The target was a Streptomyces serine protease: MTRFLVLAAALALTALTAPAQAAQSALPGNWLQISVTKGDDHSSDTRGALLLCNDIPQGHARAAEACEQLRAARGDIRAVPEREGFCTLVYAPVTASARGQWNGRPVQYEQTFGNKCEMAMRTGAVFALED

The starting antibody Fv, numbered sequentially along each chain: VH: QVQLVQSGAEVKKTGSSVKVSCKASGYTFTDYWIHWVRQAPGQALEWMGHFFPKSDTTKYNDKFKGRVTLTVDRSMSTAYMELSSLRSEDTAMYYCKTHRNSFDYWGQGTMVTVSS VL: DIVMTQSPDSLAVSLGERATINCKSSQSLYYSDLGKNLLTWYQQKPGQPPKLLIYWASTRESGVPDRFSGSGSGTDFTLTISSLQAEDVAVYYCQNLLSSPYTFGQGTKVEIK

Predicted starting complex, target first:
């Protein structure tokens, strides 16, 4: 089987050299590859997680809350209700990005916010990546 | 040269709405919060809300609960404040201002007078 | 909401003398990520919009005369005009920038004695 996977794995070795994008597109259900990029000129300060909402919520410390918010919004991050909250008026830009699936629909999201507090107001717990 | 130019004075009746414009120039409009602050005659300054044009993020002072709407037109570099269900106590000078840390510039103000 | 309370409400000071305006917030304005107190001071002359004087409690804005200084931390802040000039007659406001709503103090009117 594993050596037949090497001939089908010439395709699978091609799949290994191709990013895991094909495997992500084949995953059923409700999941998002999320990231938060910090800074104005330092795009390399990025934190990411795979948010899994199919069964037990996983991906980050607030995954259960994030999955509930996404479920209520039917996987549309833009439809997550804006939260009440108190934000500091400090410019510290963050870019939230998500790519994945929700109930068979592809999800793609990217938005830059003036700071992490305003990101949390707009997106709830979806991008609550600590540190 | 940074400039915020507001629309002209308005005289309104109670129960109506007003929409004040604020045209920005001399900076990158989408990179700065735009704030709305009002001042009734002889009274203190009162923060109404802000808008971050890059993300369409808004925050309102709950005092105005559902009566204030902030919008922008990015192609025109213009911010708008609409206040509905006007009351006589809404008679005030309305300012737009930008803010990003130390970057702090104000429009000339728009007087809104509300009478029965 | 953070309540900003200024004292006094009005102040009469002789030309060349020191004017001191106090601002107290109901909560600390210290923002640890910057190590700064997020408090601003504004000057407003009649018929004009406010003008920024001091940000981060103690940092003077470009073009503001040296006689204006800000001090304090946490919940207690002071604006000092070391030698009052005629053009300093105005109403002065503090503002919280730590937490929305970004509330102002009620203002302090400074006059020539």

All structures and changes in binding described here were computed, and none was measured.

The first variant combined light-chain Y31L and S99P. The tyrosine had rested against target T88 and V90, while the serine only grazed target F86 and C87. Predicted consequence of the pair: greatly weakened binding. No reliable bound structure emerged. Losing the aromatic ring or stiffening the loop with proline could each have hurt, but the two effects could not be separated. The starting design remained the reference, the best design so far.

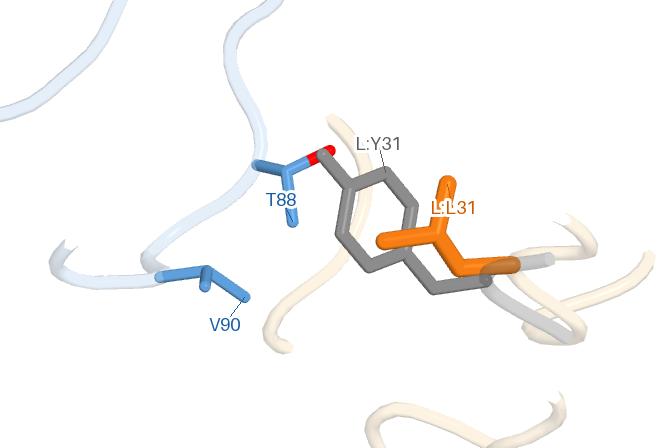
Light-chain Y31L is laid onto the earlier design's pose beside target T88 and V90, with the old side chain gray, the new one orange and target residues blue. Dashes in these pictures mark polar contacts in a single prediction; only those that persist from model to model count as bonds in the text.

The next variant paired heavy-chain W33N and H50Y. The tryptophan had spread across target L89, V90, Y91, G114, N115 and E118, and both old residues hydrogen-bonded to that glutamate. Basically, these swaps pushed predicted binding far downward. The complex could not be modelled with confidence. Asparagine probably could not replace the broad indole surface, though the larger residue at heavy-chain position 50 may also have interfered.

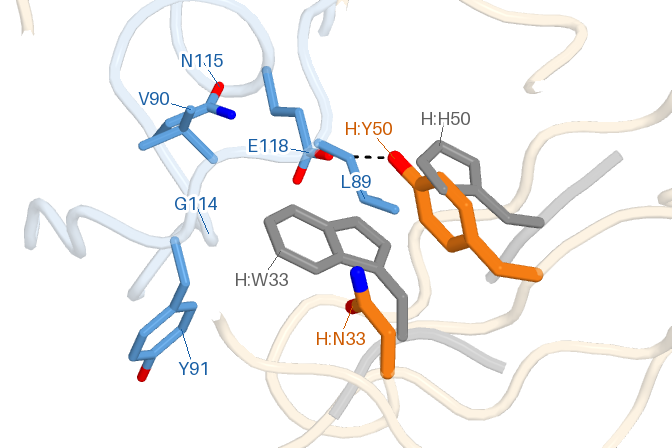
Heavy-chain W33N and H50Y are shown with target L89, V90, Y91, G114, N115 and E118.

Heavy-chain H35L replaced a histidine that lay against target L89. Status of H35L: predicted affinity improved over the reference. The leucine kept that contact, heavy-chain H50 joined in around the same target side chain, and heavy-chain H99 hydrogen-bonded to its backbone. Heavy-chain N101 also settled against target Y91. A nonpolar neighbour probably suited target L89 better than a polar imidazole did. The swap was carried forward.

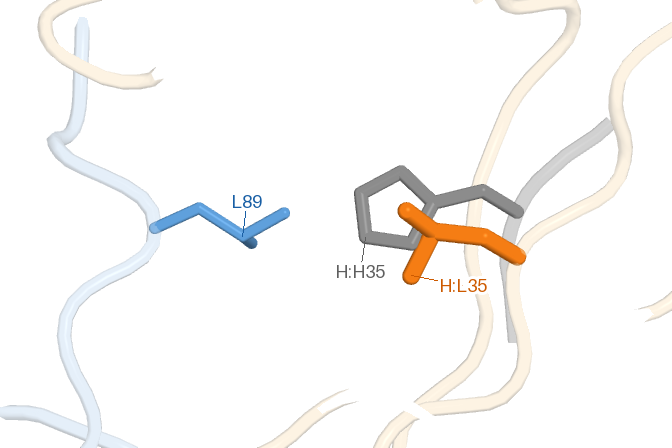
Heavy-chain H35L is shown beside target L89.

Heavy-chain N101D changed an asparagine that touched target Y91 and hydrogen-bonded to its backbone. Predicted consequence of N101D: strengthened binding. The aspartate lost that bond and only brushed target V90 and Y91, while light-chain L98 gained packing against target T88. These contacts did not readily explain the gain. The reference now carried heavy-chain H35L and N101D.

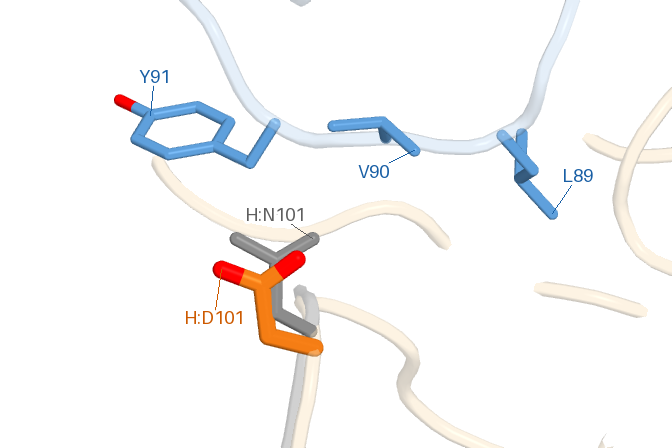
Heavy-chain N101D is shown with target L89, V90 and Y91.

Heavy-chain R100M replaced an arginine that leaned on target Y91. Basically, R100M sent computed binding sharply downward. Methionine still touched the tyrosine, which gained a hydrogen bond from the heavy-chain D31 backbone. Heavy-chain W33 picked up target N115, while light-chain L98 lost its packing on target T88. Such modest shifts hardly accounted for the drop, so arginine's charge or hydrogen-bonding capacity may have mattered. The arginine stayed.

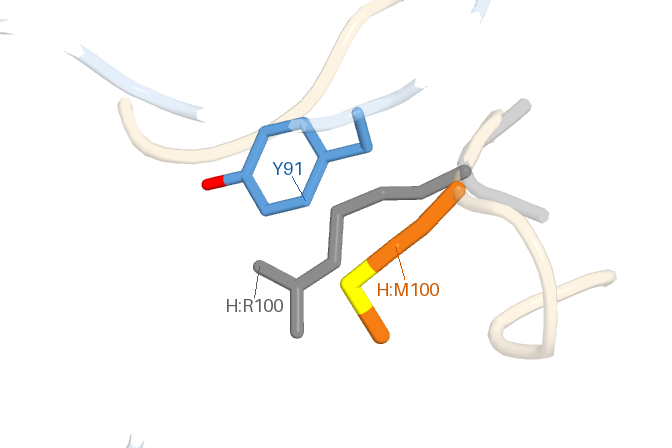
Heavy-chain R100M is shown next to target Y91.

Heavy-chain F52L exchanged a ring that sat against target Y91, F113 and G114. Status of F52L: modelled affinity diminished versus the reference. Leucine only skimmed target G114 and E118. Heavy-chain H50 lost its hydrogen bond to target E118, although heavy-chain T57 gained one there and the heavy-chain K54 backbone bonded to target Q111. The flat ring probably filled this aromatic patch in a way that branched leucine could not. The swap was dropped.

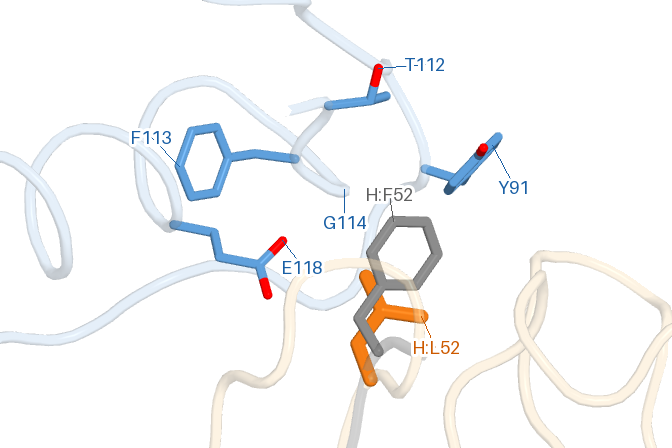
Heavy-chain F52L is shown among target Y91, T112, F113, G114 and E118.

Heavy-chain S55D altered a serine in contact with target Q111 and F113. Expected consequence of S55D: much weaker binding. Aspartate still touched target F113, and both its backbone and heavy-chain T57 hydrogen-bonded to target R122. Light-chain D33 also formed a salt bridge with target K116. However, heavy-chain W33 and H50 both lost their bonds to target E118. The added negative charge may have disturbed the arrangement around that glutamate, and the reference kept its serine.

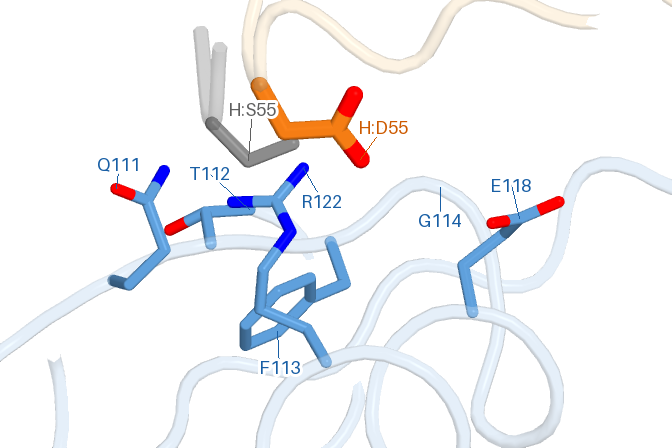
Heavy-chain S55D is shown with target Q111, T112, F113, G114, E118 and R122.

Light-chain L34Q replaced a leucine resting on target V90. Basically, L34Q left predicted binding about where it was. Glutamine made only glancing contact with target V90, Y91 and A92, which suggested that the leucine's hydrophobic contact had contributed little. The reference was unchanged.

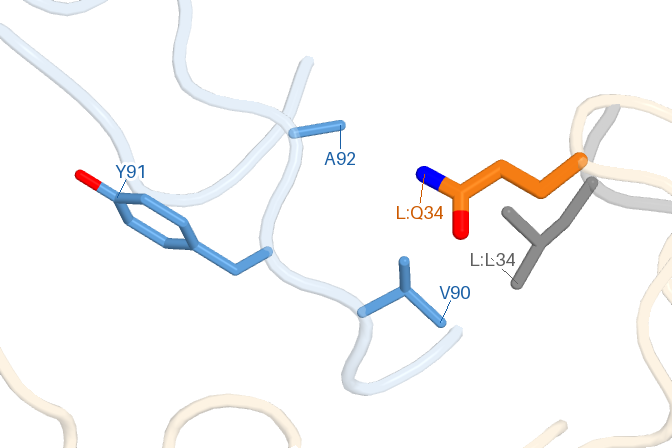
Light-chain L34Q is shown near target V90, Y91 and A92.

Light-chain L97I changed a residue that both touched target L89 and shared a backbone-to-backbone hydrogen bond with it. Status of L97I: predicted affinity roughly retained from the reference. Isoleucine kept the bond but lost the packing. Light-chain L98 also eased off target T88, while heavy-chain K59 gained a salt bridge to target E84. Either the backbone bond mattered more than side-chain shape, or the gains and losses cancelled. The swap was not kept.

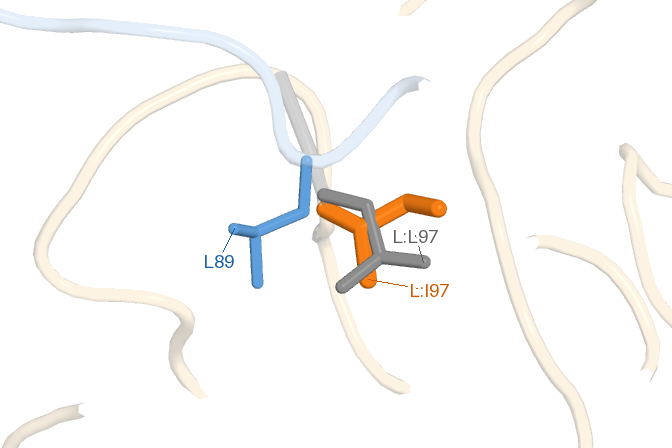
Light-chain L97I is shown beside target L89.

Another variant joined heavy-chain T57Y with light-chain L38F. The threonine had touched target F113 and R122, and the leucine target T88 and V90. Computed consequence of the pair: strengthened binding. Tyrosine kept the threonine's partners and also reached target E82, E118 and M121, while phenylalanine covered the same residues as the leucine. The tyrosine's wider reach over the target helix was a plausible cause, though neither swap was tested alone. Both entered the reference.

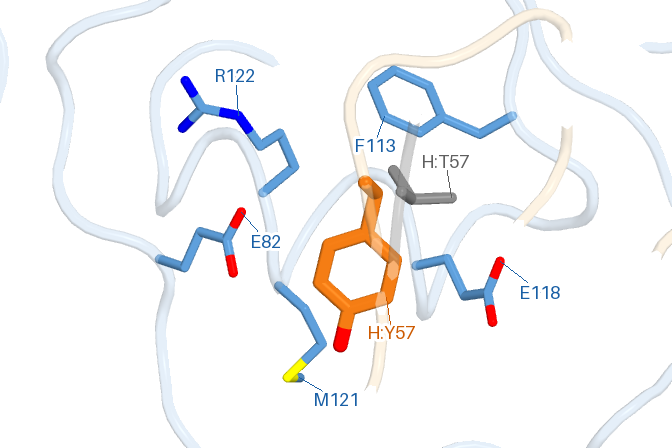
Heavy-chain T57Y is shown with target E82, F113, E118, M121 and R122.

Light-chain F38V then replaced the new phenylalanine lying over target T88 and V90. Basically, F38V moved modelled binding almost nowhere. Valine held on to target V90 only, and heavy-chain Y57 slipped off target F113. Meanwhile, hydrogen bonds linked heavy-chain D101 to the target Y91 backbone and the light-chain L97 backbone to target T88, and light-chain D33 formed a salt bridge with target K116. A ring thus seemed unnecessary here, perhaps because other contacts compensated. The reference kept the phenylalanine.

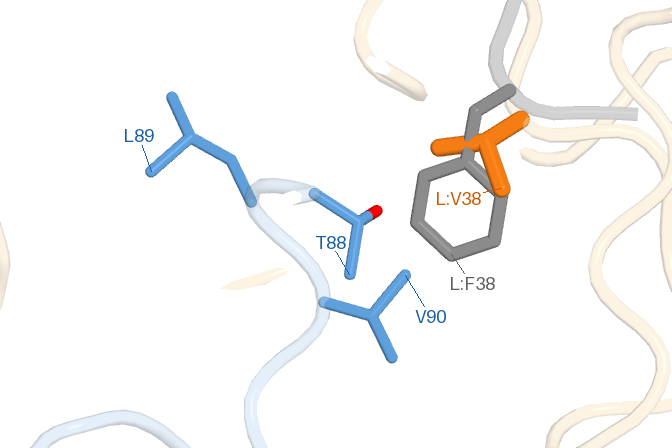
Light-chain F38V is shown with target T88, L89 and V90.

Heavy-chain W33Y and Y57T were tried together. The tryptophan had covered target L89, V90, Y91, G114 and E118, bonding to the last, and the tyrosine had spanned target E82, F113, E118, M121 and R122. Status of the pair: predicted affinity greatly diminished versus the reference. Heavy-chain Y33 kept the hydrogen bond but touched only target L89 and E118, and heavy-chain T57 offered just a bond to target R122. Heavy-chain H50 lost its bond to target E118. New polar contacts with target Q111, K116 and R122 apparently could not make up for the reduced packing at both positions. Neither swap was kept.

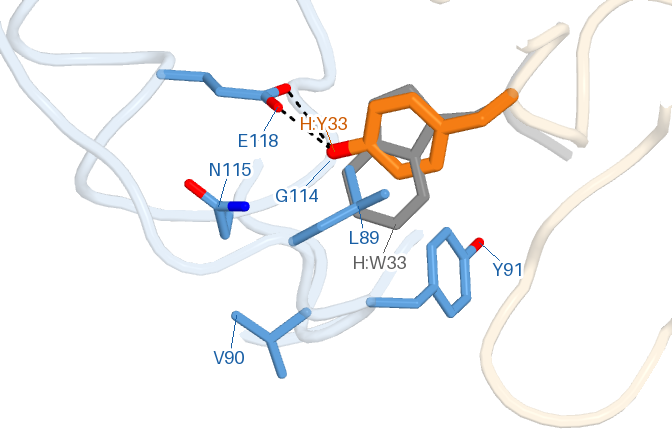
Heavy-chain W33Y is shown with target L89, V90, Y91, G114, N115 and E118.

Light-chain S100D changed a serine that lightly brushed target G85, F86 and C87. Predicted consequence of S100D: severely weakened binding. There was no trustworthy pose from which to read contacts. A larger, charged side chain may have fitted poorly so near the target loop's backbone carbonyls. The serine stayed.

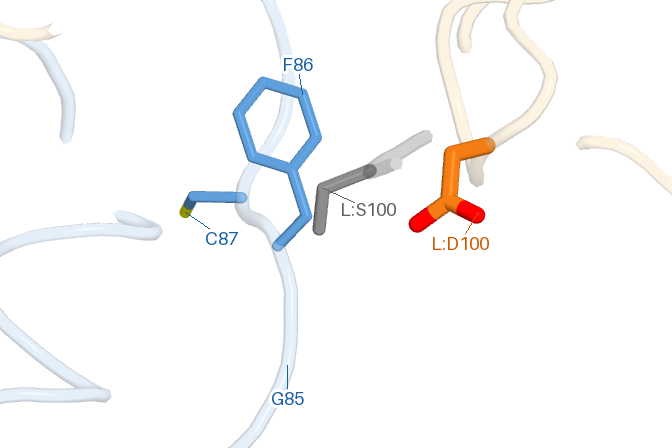
Light-chain S100D is shown near target G85, F86 and C87.

Heavy-chain S55T came with heavy-chain T58M. The serine had touched target F113 and shared a backbone-to-backbone hydrogen bond with target T112, while the threonine scarcely reached target E82. Basically, the pair drove expected binding steeply downward. The antibody could not be placed reliably on the target. A branched residue at heavy-chain position 55 might have crowded the backbone pairing, but the methionine could not be ruled out. The reference stood.

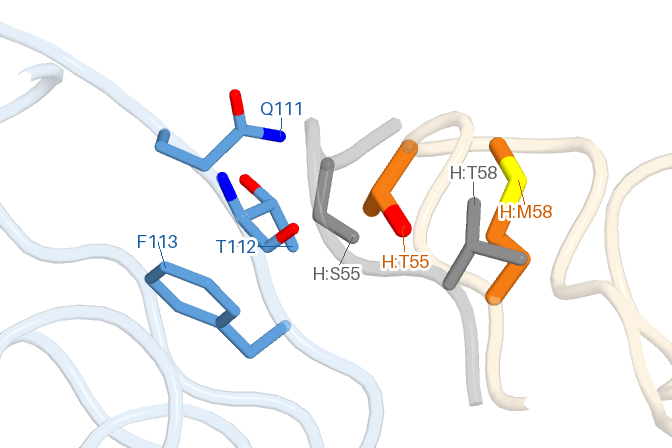
Heavy-chain S55T and T58M are shown with target Q111, T112 and F113.

The best design overall carried heavy-chain H35L, T57Y and N101D plus light-chain L38F, and was predicted to bind far better than the start: VH: QVQLVQSGAEVKKTGSSVKVSCKASGYTFTDYWILWVRQAPGQALEWMGHFFPKSDYTKYNDKFKGRVTLTVDRSMSTAYMELSSLRSEDTAMYYCKTHRDSFDYWGQGTMVTVSS VL: DIVMTQSPDSLAVSLGERATINCKSSQSLYYSDLGKNFLTWYQQKPGQPPKLLIYWASTRESGVPDRFSGSGSGTDFTLTISSLQAEDVAVYYCQNLLSSPYTFGQGTKVEIK

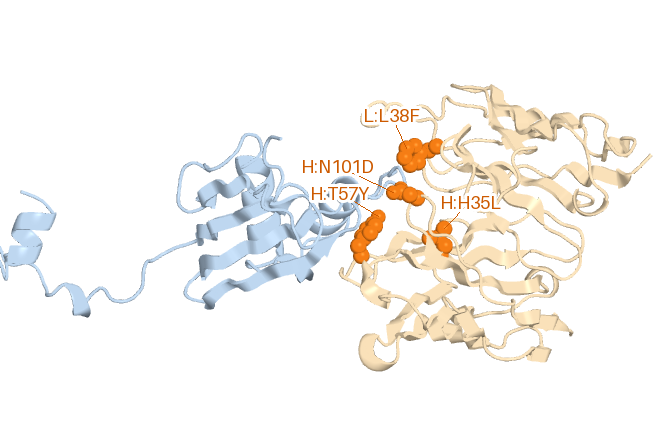
The whole final complex is shown with the target pale blue, the binder pale orange and the side chains that differ from the start as orange spheres.

Taken together, the predictions favored a binder that gripped the target loop from C87 to Y91 and covered the neighbouring patch around target F113, E118 and R122. That meant large aromatics at heavy-chain W33, F52 and probably Y57, a nonpolar heavy-chain L35 against target L89, and hydrogen bonds from heavy-chain W33 and H50 to target E118. Heavy-chain positions 100 and 101 did best with arginine and aspartate, for less clear reasons. Light-chain L97, L98 and Y102 held the loop's backbone, with light-chain Y31 lying alongside, while light-chain positions 34, 38 and 97 tolerated the side-chain changes tried.

The predictions argued against shrinking the central aromatics, trading heavy-chain R100 for a merely hydrophobic residue, or putting aspartate in place of heavy-chain S55 or light-chain S100. Small, neutral side chains were the safer choice at those two serines, even where little direct contact was visible.